# Antibody swaps against a bacterial HTH cro/C1-type domain-containing protein

Target sequence: MSTETIGEKLRHIREEKELPLRKVAALLDIDVAILSKMERGERRITKEVVLKLADIYGYNADDLLVSFLSDKILYEIQDEDLGIEALKVAEERAKYIKANKKK

Starting antibody Fv, each chain numbered sequentially: VH: QVQLVQSGAEMKKPGASVKVSCKASGYPITDSPIHWVRQAPGQGLEWMGWINPKIGLTNYAQKFQDWVTMTRDTSINTAYMELRLRSDDTAVYYCARPLSSRHPLVLEDWGQGTLVTVSS VL: DIQMTQSPSFLSASVGDRVTITCRASQGILIFVAWYQQKPGKAPKLLIYAASKLQRGVPSRFGGSGSGTEFTLTISSLQPEDFATYYCQQGLGDSITFGPGTKVEIK

All structures and outcomes here are model predictions, untested by experiment.

## Light-chain L92K

Light-chain L92K comes out ahead in the prediction and becomes the current lead. Leucine simply rests against target D63, while lysine keeps that contact and adds a salt bridge. The pairing apparently outweighs any repulsion from nearby target K9.

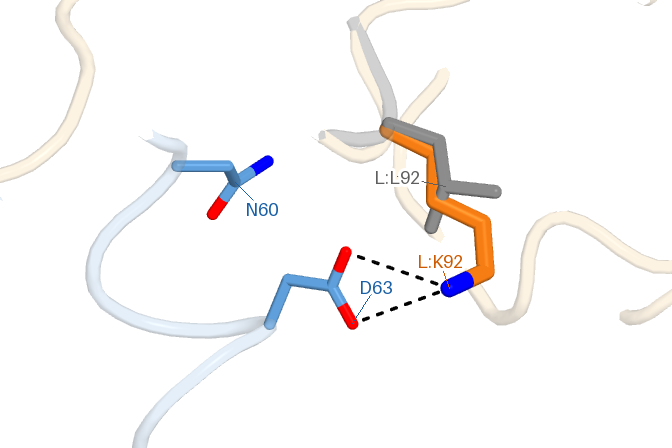
Light-chain L92K beside target N60 and D63, with the old side chain gray, the new one orange and target residues blue. These views use one predicted model apiece and draw its polar contacts as dashes; only those that persist from model to model count as bonds in the text.

## Light-chain L30R + D94G

Predicted affinity falls sharply with light-chain L30R + D94G. R30 trades a hydrophobic contact with target V66 for a salt bridge to target D63. G94 gives up the salt bridge to target K17 and only grazes target G58 and Y59. Either swap could be responsible.

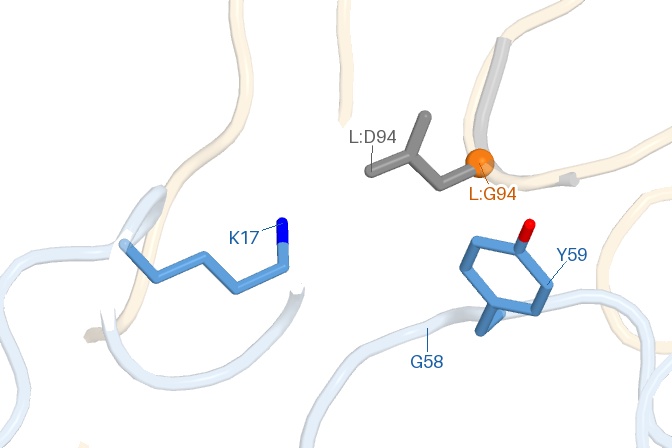
Light-chain D94G near target K17, G58 and Y59.

## Heavy-chain H103Y

Heavy-chain H103Y underperforms in silico. Both rings only brush target D62. Elsewhere, heavy-chain R102 settles against target D62 and light-chain K92 fits less closely against target D63, but these shifts offer no clear explanation.

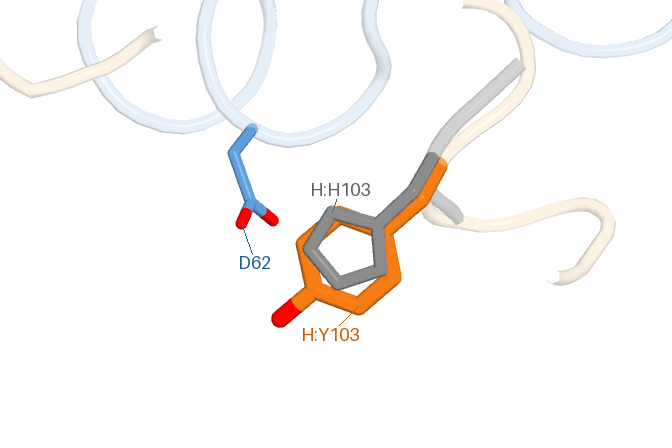
Heavy-chain H103Y near target D62.

## Heavy-chain P28T + P104K

Heavy-chain P28T + P104K scores above the current lead, and both swaps carry forward. Position 28 has no steady target contact either way. In CDR-H3, proline lies against target N60, whereas lysine reaches target A54, D55 and G58 and forms a salt bridge with D55. Heavy-chain N52 also gains a hydrogen bond to that aspartate's backbone. Lysine is the likelier contributor, though this trial cannot separate the two.

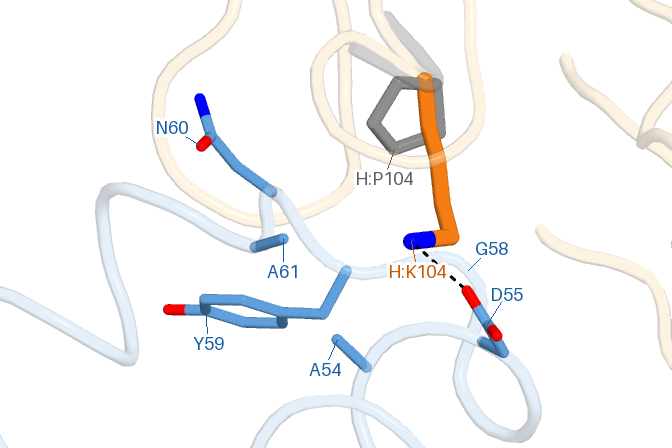
Heavy-chain P104K with target A54, D55, G58 and N60.

## Heavy-chain L57N + K104E

Heavy-chain L57N + K104E is expected to reduce affinity greatly. N57 hydrogen-bonds to the backbone of target I56 but abandons leucine's contacts with target K17, L19 and Y57. E104 puts a negative charge beside target D55, and heavy-chain N52 loses its bonds to the target backbone. Lost packing and repulsion may both contribute.

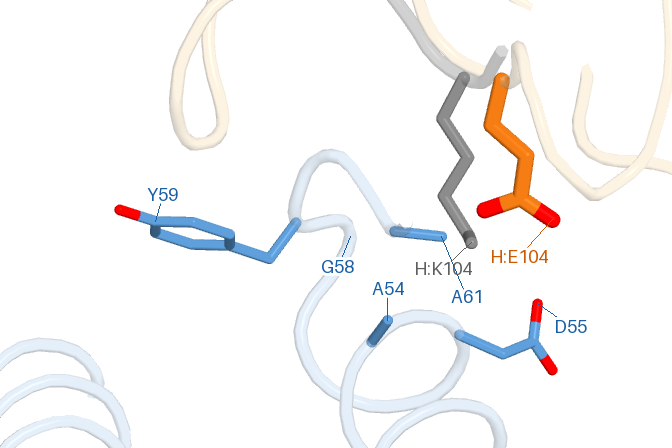
Heavy-chain K104E beside target A54, D55 and G58.

## Light-chain K92L

The reversion light-chain K92L comes out behind in the prediction. Leucine still touches target D63 but cannot form the salt bridge. This supports the idea that pairing with D63 is worth the proximity to target K9.

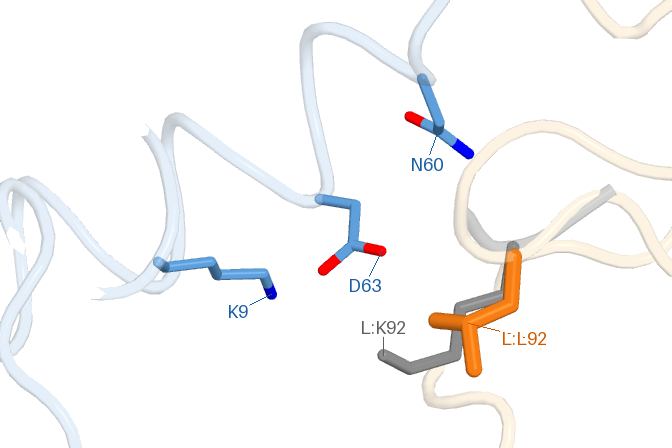
Light-chain K92L with target K9, N60 and D63.

## Light-chain F32Q

Light-chain F32Q scores far below the current lead. The CDR-L1 phenylalanine lies across target N60, D62 and D63, while glutamine offers just a hydrogen bond to N60. Polar as this patch is, it seems better served by a broad ring.

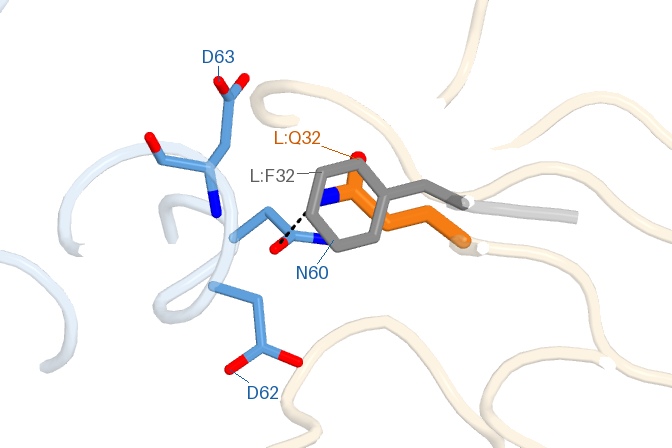
Light-chain F32Q against target N60, D62 and D63.

## Heavy-chain K104H + light-chain F32Q

With heavy-chain K104H + light-chain F32Q, predicted affinity drops steeply. Histidine hydrogen-bonds to the backbone of target A54 and D55 but loses the salt bridge, and glutamine engages only target N60. F32Q alone already causes a large predicted drop, so histidine's effect is unclear.

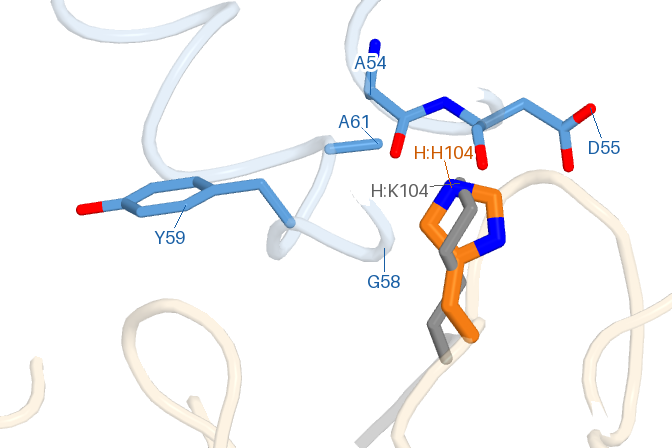
Heavy-chain K104H with target A54, D55 and G58.

## Light-chain K92N

Light-chain K92N underperforms by a wide margin in silico. The short, neutral asparagine hardly reaches target N60 and D63. It gives up both the salt bridge and the close fit, which may be why it fares worse than leucine.

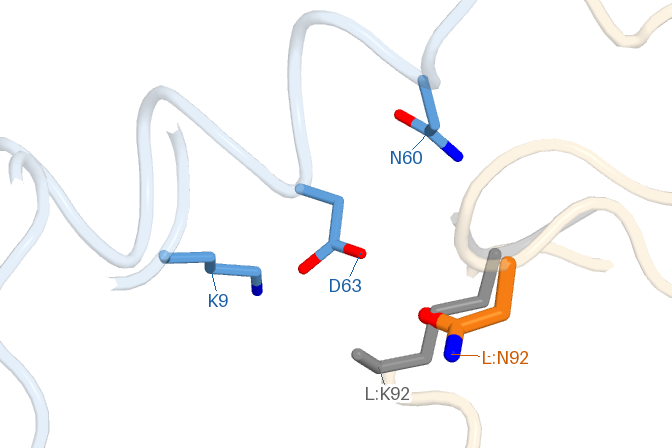
Light-chain K92N near target K9, N60 and D63.

## Heavy-chain K104Y

Predicted affinity falls with heavy-chain K104Y. Tyrosine covers target D55 and G58, but the salt bridge and the contact with target A54 disappear, as do heavy-chain N52's bonds to the target backbone. This lone swap suggests that bulk cannot replace the positive charge.

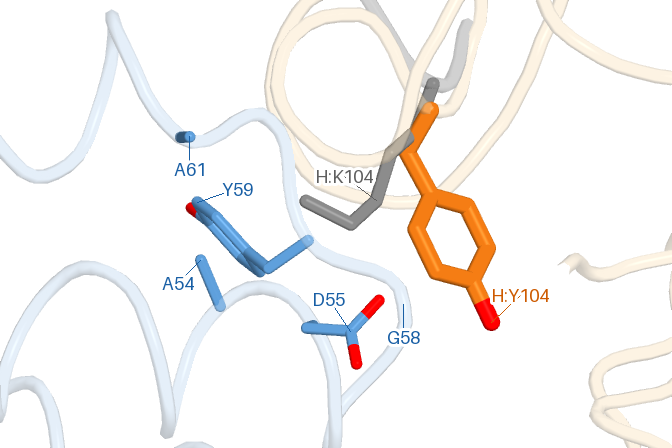
Heavy-chain K104Y beside target A54, D55 and G58.

## Light-chain F32Y

Light-chain F32Y comes out far behind in the prediction. Tyrosine keeps the ring contacts and adds hydrogen bonds to the backbone of target D62 and D63, so local contacts do not explain the result. Light-chain L30 does leave target V66, and heavy-chain L57 leaves target Y57. Perhaps fitting the hydroxyl shifts the wider interface.

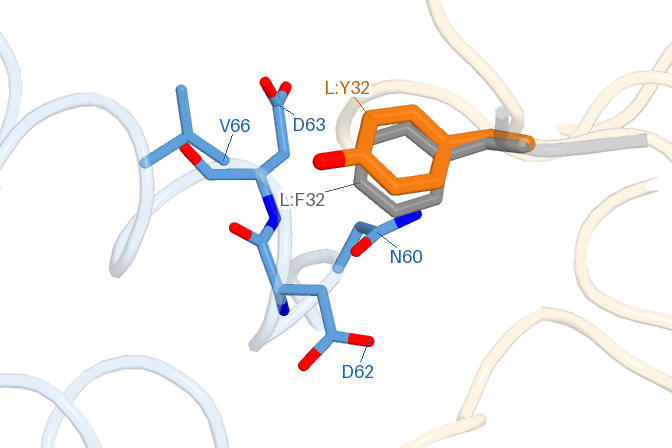
Light-chain F32Y with target N60, D62, D63 and V66.

## Light-chain G93L

Light-chain G93L is expected to reduce affinity substantially. Leucine gains contact with target Y59 and keeps the backbone pairing with target N60, but glycine's backbone hydrogen bond to target D63 is lost. This part of CDR-L3 may need glycine's small size or conformational freedom.

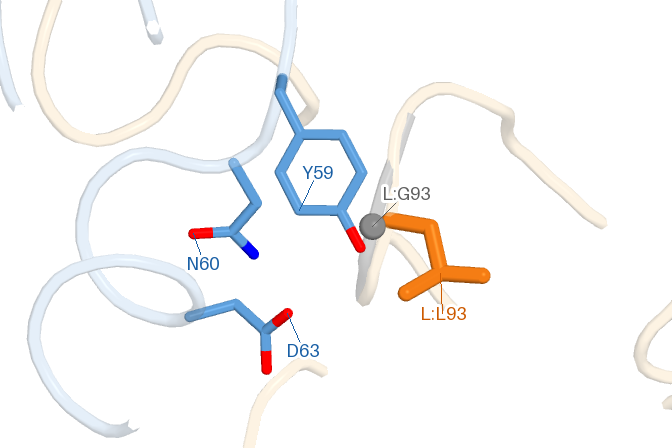
Light-chain G93L beside target Y59, N60 and D63.

## Heavy-chain R102L

Heavy-chain R102L scores below the current lead. Arginine forms a salt bridge with target D62, whereas leucine merely skims target L51, N60, A61 and D62. Such light contact probably cannot make up for the charge pair.

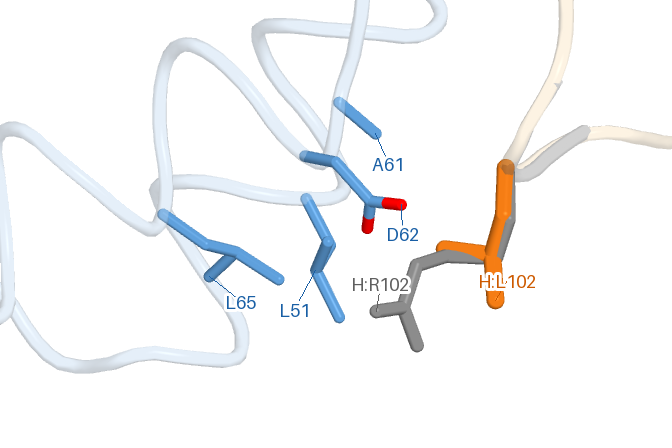
Heavy-chain R102L near target L51, A61, D62 and L65.

## Heavy-chain K104M + light-chain F32T

Heavy-chain K104M + light-chain F32T underperforms heavily in silico. Methionine reaches target D55 and G58 but has no charge for the salt bridge. Threonine scarcely meets target N60, leaving the ring's other contacts unfilled. The cost cannot be divided between them.

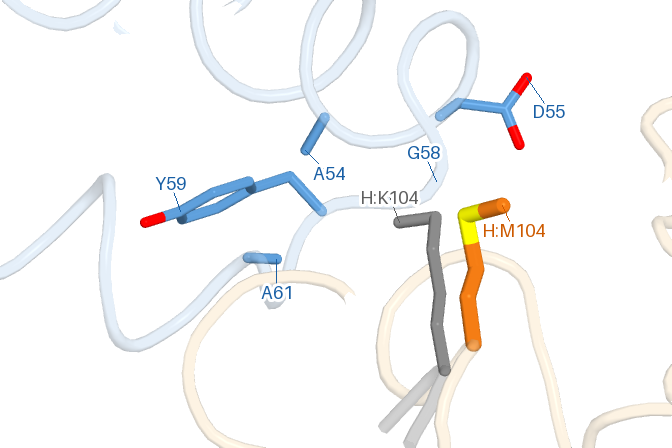
Heavy-chain K104M with target A54, D55 and G58.

## Heavy-chain P33L

Heavy-chain P33L outperforms the current lead in silico and is kept. The CDR-H1 proline has no steady target contact, but leucine reaches target G58. Glycine leaves its backbone exposed, and covering it plausibly explains the gain.

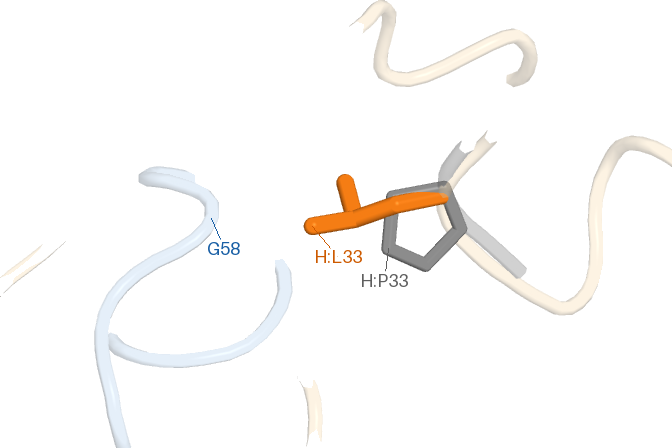
Heavy-chain P33L beside target G58.

## The final design

The best design combines heavy-chain P28T + P33L + P104K with light-chain L92K. It scores far above the start, with a confidently predicted interface.

Final sequence: VH: QVQLVQSGAEMKKPGASVKVSCKASGYTITDSLIHWVRQAPGQGLEWMGWINPKIGLTNYAQKFQDWVTMTRDTSINTAYMELRLRSDDTAVYYCARPLSSRHKLVLEDWGQGTLVTVSS VL: DIQMTQSPSFLSASVGDRVTITCRASQGILIFVAWYQQKPGKAPKLLIYAASKLQRGVPSRFGGSGSGTEFTLTISSLQPEDFATYYCQQGKGDSITFGPGTKVEIK

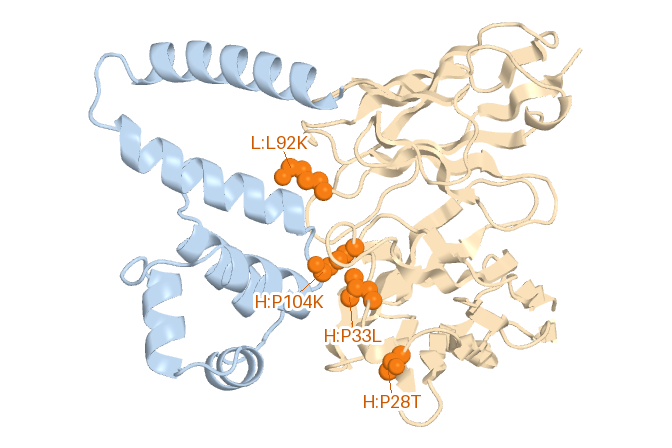
The final complex, with the target pale blue, the antibody pale orange and changed side chains as orange spheres.

## What this target wants

The predictions favor long, positive side chains facing the target's aspartates: heavy-chain K104 at D55, heavy-chain R102 at D62 and light-chain K92 at D63. Every neutral replacement tried alone at these positions scores lower.

They also favor phenylalanine at light-chain 32 over target N60, D62 and D63, leucine at heavy-chain 33 over target G58, and glycine at light-chain 93 for backbone hydrogen bonding. Heavy-chain L57 and light-chain L30 supply hydrophobic contacts, and light-chain D94 pairs with target K17. These look worth keeping, though they are changed only in paired swaps. Heavy-chain W50, N52 and I55 and light-chain G91 also contact the target but are never varied.

The modelled results argue against acid beside target D55, bulk at light-chain 93, tyrosine at heavy-chain 103, and polar replacements for light-chain F32, even those that add hydrogen bonds.